Scientist: The target is a globin from Seminavis robusta: MSFNSLFDATSYFETVSEVSESWDLVKNTPNHSEILGTHLFRRMYETAPNDVIWKAYSFSREDVEEKSEKFLVFAKRFTRMLDVAVSMLGPDLDTLQEAMYDLGAMHERYEVMPHHYDLMGEALVYALEHVLEPHHYTPATKKAWKELYAFMAENMMEGASDLW

The starting nanobody, numbered sequentially along its chain, is: QVQLQESGGGLVQAGGSLRLSCAVSGSDFILLEMGWYRQAPGKQREFVASILIPVMIAYRDSVKGRFTISRDNAKNTVYLQMNSLKPEDTAVYYCNAKVLDLSGRPKISSYWGQGTQVTVSS

Predicted complex (target, then binder):
């Protein structure tokens, strides 16, 4: 299913442009993985402080604030996977769809639940707002990232569920 | 190309412990899902443990609580600490790495080590 099933072709092209340009700015920020990851995890804790994920993964607020190895590895891996996803944006979403499906299947054994994708997506949008200068983070930018992430999450969940 | 080298296998009495290591080269280690599989004579290879990041770990039910997988990203090495070993744990243990390969159509590629023998005597 293509990303364009959610809006017309003009909106798709605009979305690709917004994501690609804003991501380039994020990547040019020194220590962007650590900075983005810090905002991401702080927001996730603020939004869902009692979620079972913190206990299940033995992950704490101190890991984020003290920049533990667990935190830095997650932040680096997460931002590299975003970079991969953005690099796959092209005339259609077939390549990204296949990649996310396979990645989701790989994640199945770690019991990532659907609501964790929602939590991560909201936190990502929040984190980008704090990394980008205000004039580079517009409502169009925010909408574009929400739609890209939703597409990625949907396909990852499809990959995981086909193994159920 | 990802290259994997296991070590640490051997003969041990039931109830004993062994620590397996797998040194990895040829790829960005942080992007790899690392795992351990095992194959006893006449049986199919079976999943033992995997680790994606230090907080995302999975185990086969029969080893949960006895085996611990870990990774040292500075040394590009994954470990399997095996405690309370039982004769049924006897097998060749294989290190596995999985990565999203973008060199052609996107796919998850698997790489395997040569294996290390673990024998648990009763």
């Amino acid at each position: 299913m293509s990303f364009n099933s959610l809006f017309d072709a003009t909106s798709y092209f605009e979305t690709v442009s917004e994501v690609s340009e804003s991501w380039d700015l994020v990547k040019n920020t020194p220590n962007h993985s650590e900075i983005l990851g810090t905002h991401l995890f702080r927001r996730m804790y603020e939004t869902a402080p009692n979620d079972v994920i913190w206990k299940a993964y033995s992950f704490s607020r101190e890991d984020v604030e003290e920049k533990s190895e667990k935190f830095l590895v997650f932040a680096k891996r997460f931002t590299r996977m975003l970079d991969v996803a953005v690099s796959m944006l092209g005339p259609d979403l077939d390549t990204l769809q296949e990649a996310m499906y396979d990645l989701g299947a790989m994640h199945e054994r770690y019991e990532v639940m659907p609501h964790h994708y929602d939590l991560m997506g909201e936190a990502l949008v929040y984190a980008l707002e704090h990394v980008l200068e205000p004039h580079h983070y517009t409502p169009a930018t925010k909408k574009a990232w929400k739609e890209l992430y939703a597409f990625m999450a949907e396909n990852m969940m499809e990959g995981a569920s086909d193994l159920w | 190309q990802v290259q994997l080298q296991e070590s640490g296998g051997g003969l041990v009495q039931a109830g004993g412990s062994l620590r397996l290591s797998c040194a990895v080269s040829g790829s960005d280690f942080i992007l790899l899902e690392m795992g351990w599989y095992r194959q006893a004579p006449g049986k199919q290879r079976e999943f033992v443990a995997s680790i994606l990041i230090p907080v995302m770990i999975a185990y086969r039910d029969s080893v949960k609580g006895r085996f611990t997988i870990s990774r040292d990203n500075a040394k590009n090495t994954v470990y399997l600490q095996m405690n309370s070993l039982k004769p049924e744990d006897t097998a060749v243990y294989y290190c596995n790495a999985k990565v999203l390969d973008l060199s052609g159509r996107p796919k998850i590629s698997s790489y395997w080590g040569q294996g290390t023998q673990v024998t648990v005597s009763s």

Colleague: All structures and effects on binding here are computational predictions, not measurements.

Scientist: What does K98H + S109G do in the binder's CDR3?

Colleague: Predicted binding is greatly reduced. Binder Lys98 sits near the target's similarly charged Arg109, while binder Ser109 has no stable contact. Histidine might ease that repulsion, and glycine might loosen the loop, but the variant cannot be placed reliably, so neither edit can be singled out. The starting design remains the parent.

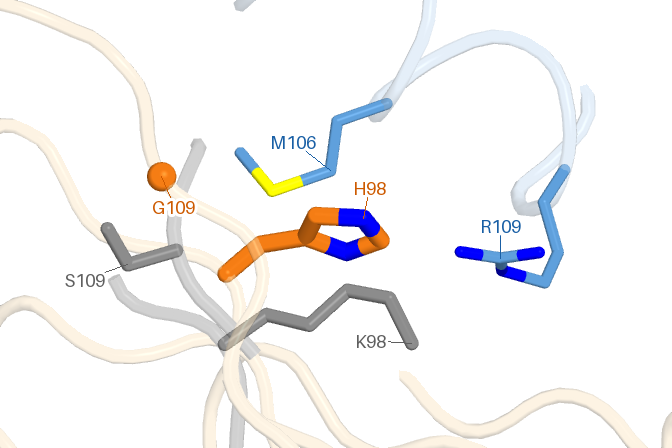
K98H + S109G is shown near target Met106 and Arg109, with old side chains gray, new ones orange and target residues blue. Each close-up shows one of several predicted models, with close polar atoms joined by dashes; the text follows the consensus of the predictions, so the two can differ.

Scientist: How about I30P + E33N in CDR1?

Colleague: That is a far poorer predicted binder, with no dependable docking arrangement. The parent's Ile30 lies against target Val73, Lys76 and Arg80 and has a backbone hydrogen bond with Arg77. Its Glu33 touches target Met106 and hydrogen-bonds to Tyr110. Proline restricts the backbone, and asparagine is shorter than glutamate and uncharged, so either could disturb these interactions.

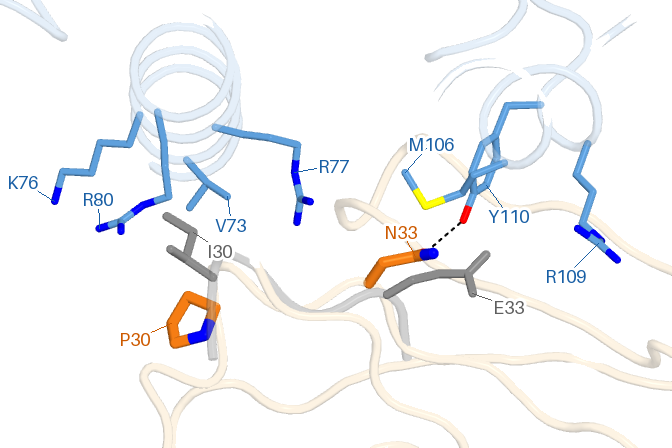
I30P + E33N is shown with target Val73, Lys76, Arg77, Arg80, Met106 and Tyr110.

Scientist: And D28S + V55Y, across CDR1 and CDR2?

Colleague: The calculation strongly disfavors it and settles on no clear complex. Serine cannot keep the salt bridge from binder Asp28 to target Arg80. Tyrosine may also fit awkwardly where binder Val55 nestles against target Tyr57, Phe59 and Lys70, though the two effects cannot be separated.

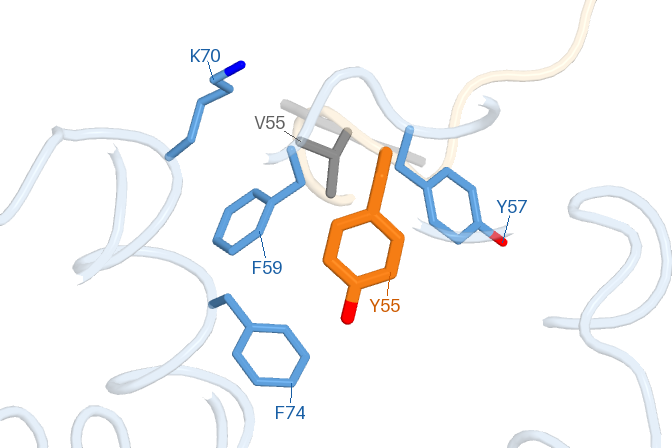
V55Y is laid onto the parent's pose beside target Tyr57, Phe59, Lys70 and Phe74.

Scientist: What happens with L32M + S50N?

Colleague: Predicted binding is reduced. In CDR1, Leu32 only grazes target Arg77, and methionine finds no lasting partner. In CDR2, Ser50 hydrogen-bonds to target Tyr110, whereas asparagine merely rests against it. Binder Leu100 and Pro106 also leave target Ala99, although Pro106 gains Met88. The lost hydrogen bond is one plausible cost.

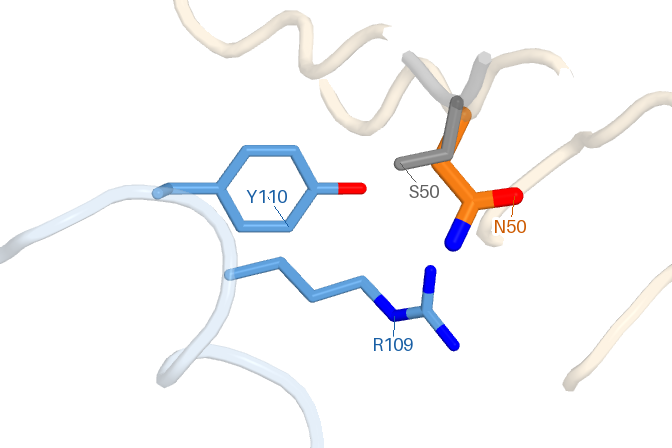
S50N is shown beside target Arg109 and Tyr110.

Scientist: What about exchanging isomers, with L52I + I108L?

Colleague: Predicted binding is essentially unchanged. In CDR2, Ile52 meets target Arg77, His107 and Tyr110, as leucine does. In CDR3, Leu108 keeps target Asp102 and Met106 and adds a backbone hydrogen bond with Asp102, while binder Ile30 slips off target Val73. Similar hydrophobic side chains seem to do similar work here, and the parent stays.

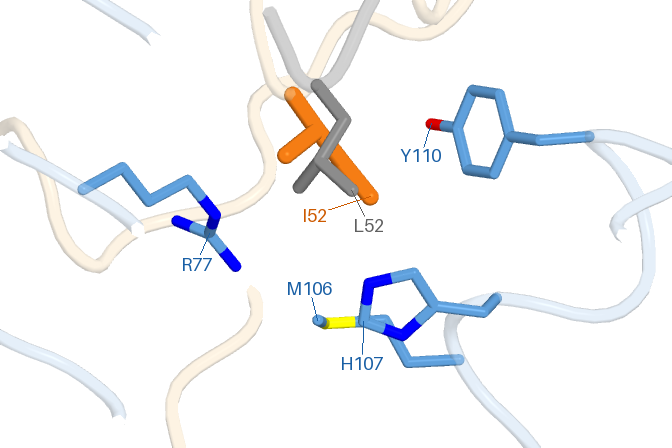
L52I is shown among target Arg77, Met106, His107 and Tyr110.

Scientist: How does V55Q + L100Y fare?

Colleague: It is a much poorer predicted binder, and its position on the target is uncertain. Glutamine puts a polar amide where binder Val55 meets the rings of target Tyr57 and Phe59. Tyrosine adds bulk where Leu100, in CDR3, touches target Ala99. Either mismatch could be responsible.

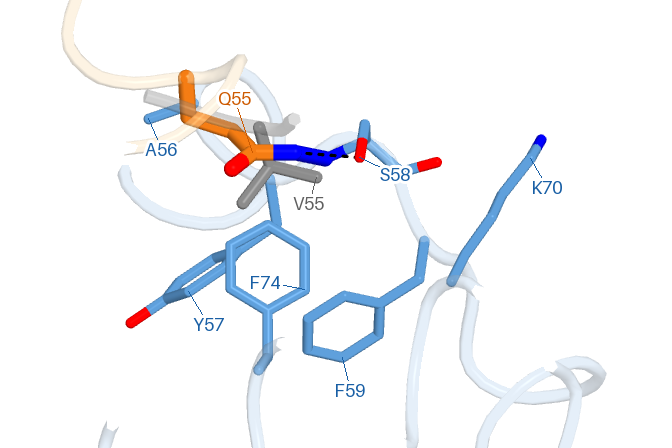
V55Q is shown near target Tyr57, Ser58, Phe59 and Lys70.

Scientist: What does P54I do in CDR2?

Colleague: Predicted binding is improved, and this becomes the parent. Ile54 retains proline's contacts with target Lys70 and Val73 and adds a backbone hydrogen bond with target Ser58. Replacing proline frees a backbone NH and relaxes the loop's geometry, which may let it settle better. CDR1 adjusts too: Ile30 and Leu32 reach target Met81, and Leu32 reaches Met106. Meanwhile, Ile30 leaves target Val73 and Lys76, and binder Asp28 loses its salt bridge, so that bridge appears dispensable.

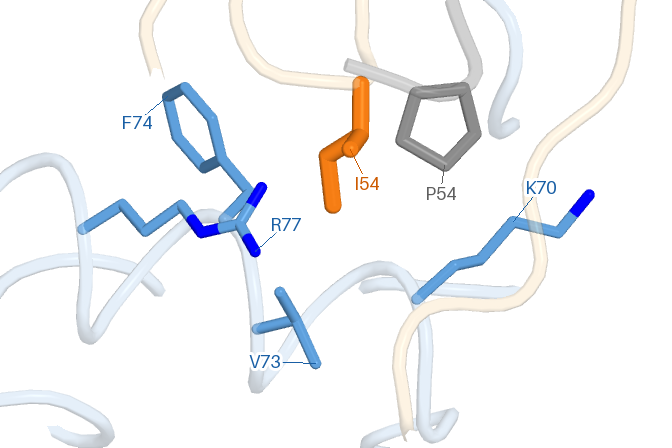
P54I is shown with target Lys70, Val73, Phe74 and Arg77.

Scientist: With Ile54 carried forward, what about A58Y?

Colleague: It is disfavored by the calculation. Alanine and tyrosine at this CDR2 position both lie against target Arg109 and Tyr110, so the large ring finds no new partner. Arg109 gains a salt bridge with binder Glu33 but also comes near binder Lys98. Crowding or repulsion may outweigh the bridge, though the contacts do not settle it.

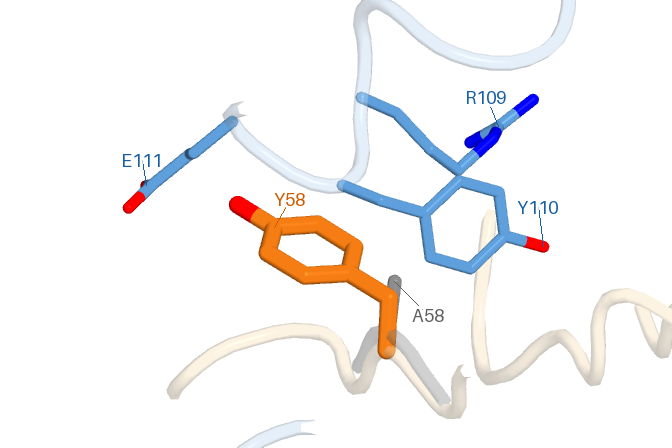
A58Y is shown beside target Arg109, Tyr110 and Glu111.

Scientist: And L52I by itself on this parent?

Colleague: Predicted binding is sharply reduced, and no reliable complex emerges. Binder Leu52 now sits against target Met106, His107 and Tyr110, with a backbone hydrogen bond to Tyr110. Isoleucine branches closer to the backbone, which may not suit this arrangement. The earlier neutral trial includes both Pro54 and I108L, so tolerance of this edit seems to depend on its surroundings.

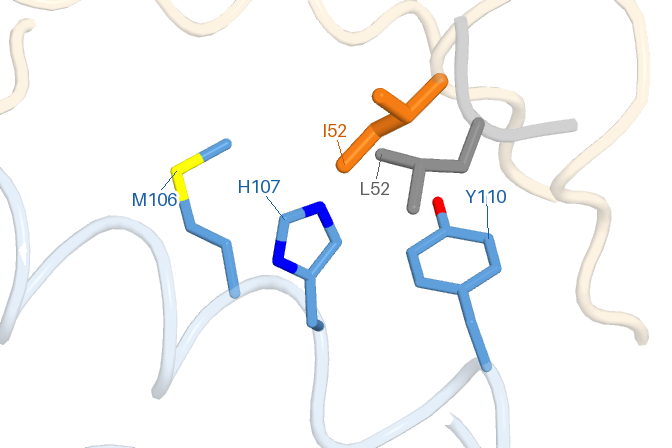
L52I is shown against target Met106, His107 and Tyr110.

Scientist: What does the same swap do in CDR1, as L32I?

Colleague: It leaves predicted binding about the same. Ile32 touches target Met81 and Met106 just as leucine does, perhaps because flexible methionines accommodate either shape. Binder Leu100 loses target Met81 and binder Ile108 loses target Leu103, without an evident net cost. The edit is not kept.

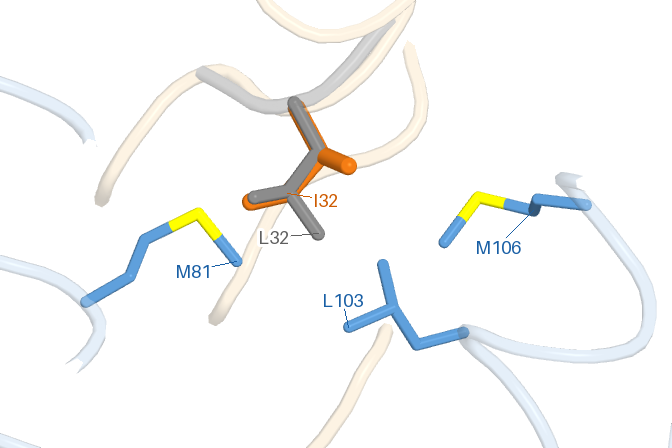
L32I is shown with target Met81, Leu103 and Met106.

Scientist: How does V55W + A58Y turn out?

Colleague: It is a poorer predicted binder. The parent's Val55 touches target Tyr57, Phe59 and Phe74 and hydrogen-bonds through its backbone to Ser58. Tryptophan keeps Tyr57, Phe74 and the bond between backbones, but loses Phe59, and other bonding to Ser58 from binder positions 54 and 55 disappears. Binder Tyr58 keeps alanine's partners, while Glu33 and Ser50 gain polar links to target Arg109. Since A58Y alone is also disfavored, tryptophan cannot clearly be blamed.

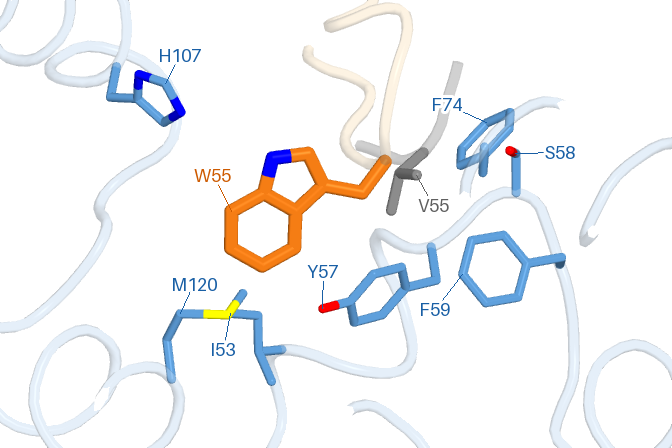
V55W is shown among target Tyr57, Ser58, Phe59 and Phe74.

Scientist: What about smaller side chains in CDR2, with L52V + V55A?

Colleague: The calculation heavily disfavors them, and the binder shifts on the target. Val52 reaches only target Tyr110, giving up Met106, His107 and the hydrogen bond. Ala55 keeps target Phe59 and the backbone pairing with Ser58 but loses Tyr57 and Phe74. Binder Ile54 also loses its bond to Ser58, and binder Met56 leaves Tyr57. Trimming both probably leaves this surface underfilled.

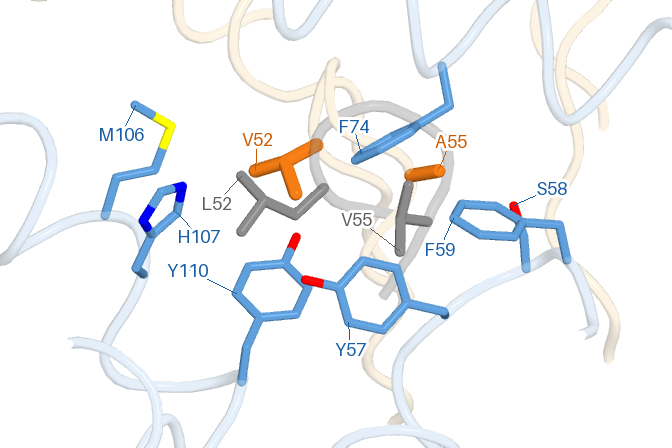
L52V + V55A is shown with target Tyr57, Ser58, Phe59, Phe74, Met106, His107 and Tyr110.

Scientist: And I30N + L100Y?

Colleague: Predicted binding is greatly reduced. Binder Ile30 touches target Arg80 and Met81, while the polar asparagine keeps only Arg80. At binder position 100, tyrosine retains target Val84 and Met88 but trades Met81 for Ala99. Both edits thus withdraw from hydrophobic Met81, a plausible shared cost. In addition, binder Lys98 nears target Arg109, and Ile54 loses its bond to target Ser58.

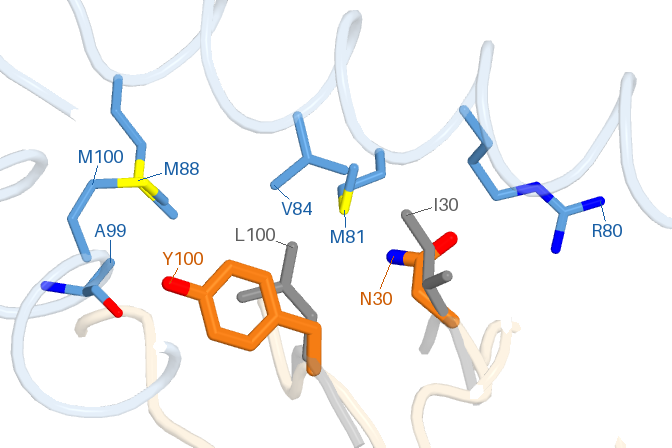
I30N + L100Y is shown near target Arg80, Met81, Val84, Met88 and Ala99.

Scientist: What comes of I54P + K98H?

Colleague: It is a far poorer predicted binder, with no trustworthy placement. Proline undoes the earlier gain at binder position 54, and histidine replaces a lysine that now leans on target Met106. This variant is simply the starting design with K98H. Since the starting design does dock, histidine itself seems poorly tolerated, perhaps because it lacks lysine's long, flexible chain.

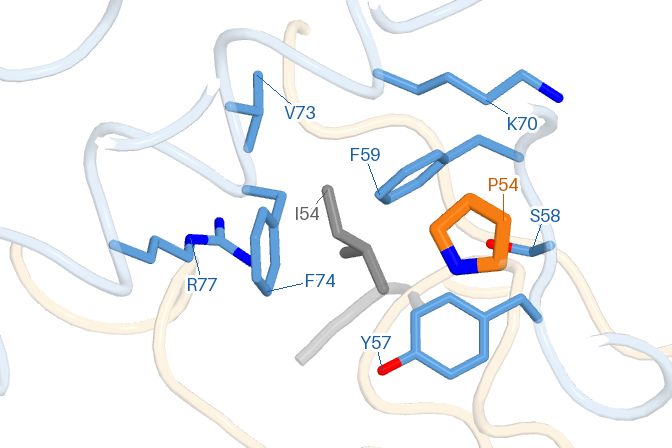
I54P is laid onto the parent's pose near target Ser58, Lys70, Val73 and Phe74.

Scientist: How about L32F + L102S?

Colleague: That pair is strongly disfavored. Binder Phe32 keeps leucine's partners, target Met81 and Met106, while Ser102 in CDR3 gives up leucine's hydrophobic contact with target Val84. Binder Ile30, Ile54 and Val55 lose their respective links to target Met81, Ser58 and Tyr57, although Glu33 gains the salt bridge to Arg109. The larger ring may displace its neighbors, the lost leucine may matter, or both.

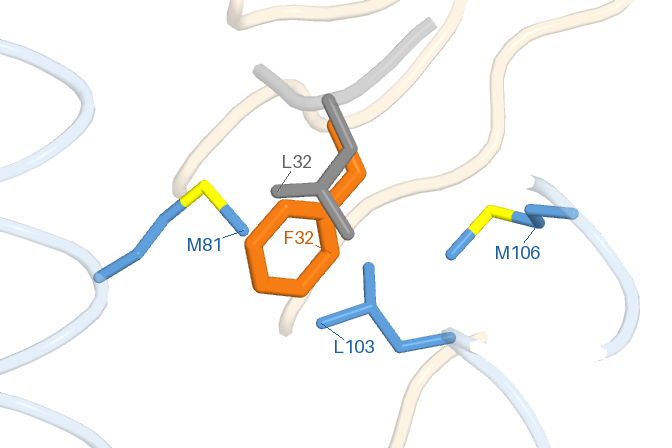
L32F is shown beside target Met81, Leu103 and Met106.

Scientist: What does I53F + V55G do in CDR2?

Colleague: Predicted binding is greatly improved, and both edits are kept. Binder Ile53 touches only target Arg77, whereas Phe53 also reaches Met81 and adds a backbone hydrogen bond with Arg77. Gly55 sheds valine's aromatic contacts but preserves its hydrogen bonding to target Ser58. Elsewhere, binder Ile30 and Leu32 leave Met81, Ile30 gains target Val84, and Ile54 loses its Ser58 bond. Target Arg109 pairs with binder Glu33 while nearing Lys98. Glycine's flexibility may help the loop seat the larger ring, but neither edit is tried alone, so the credit belongs to the pair.

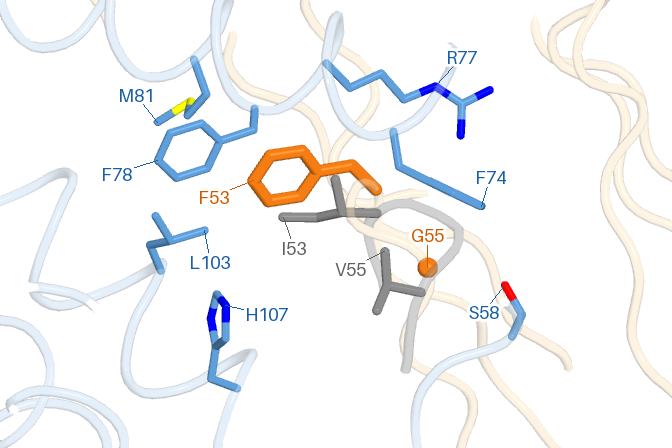
I53F + V55G is shown with target Ser58, Phe74, Arg77, Phe78 and Met81.

Scientist: Which design is best overall?

Colleague: The one carrying I53F + P54I + V55G, a far better predicted binder than the start: QVQLQESGGGLVQAGGSLRLSCAVSGSDFILLEMGWYRQAPGKQREFVASILFIGMIAYRDSVKGRFTISRDNAKNTVYLQMNSLKPEDTAVYYCNAKVLDLSGRPKISSYWGQGTQVTVSS

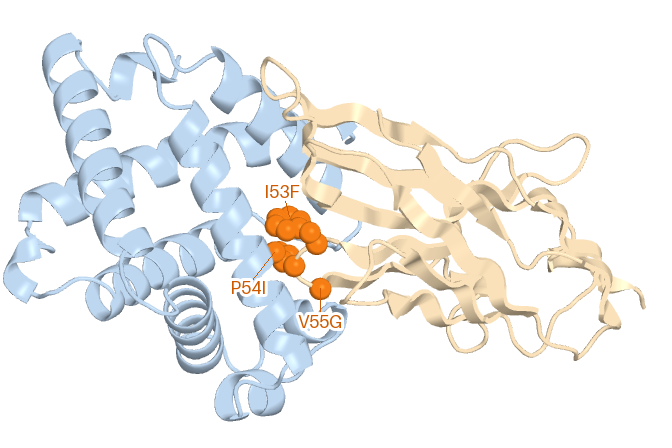
The whole final complex shows the target in pale blue and the binder in pale orange, with I53F + P54I + V55G as orange spheres.

Scientist: So what does this target want from a binder?

Colleague: The predictions favor a CDR2 that combines hydrophobic side chains with backbone pairing. Leu52 lies against target Met106, His107 and Tyr110, Phe53 against Arg77 and Met81, and Ile54 against Phe78. Binder Gly55 and Ile57 pair with the backbones of target Ser58 and Ala56, with binder Met56 resting among residues including target Tyr57 and Tyr110. Glycine at 55 is supported only alongside Phe53.

Around target Arg109 and Tyr110, the favored design offers polar partners in Glu33, Ser50 and framework Tyr37, plus a small Ala58. Aliphatic Ile30, Leu100 and Leu102 together cover target Met81, Val84 and Met88, and binder Arg105 forms a salt bridge with target Glu98. Binder positions 32 and 108 appear to accept leucine or isoleucine, at least in the backgrounds tried.

In the binder, the calculation argues against proline at 54, tyrosine at 58 and histidine at 98, despite the like charge near Lys98. Once Ile54 is present, it also argues against branching near the backbone at 52. Polar replacements at 30, 55, 100 and 102 are disfavored too, though only paired edits support that caution.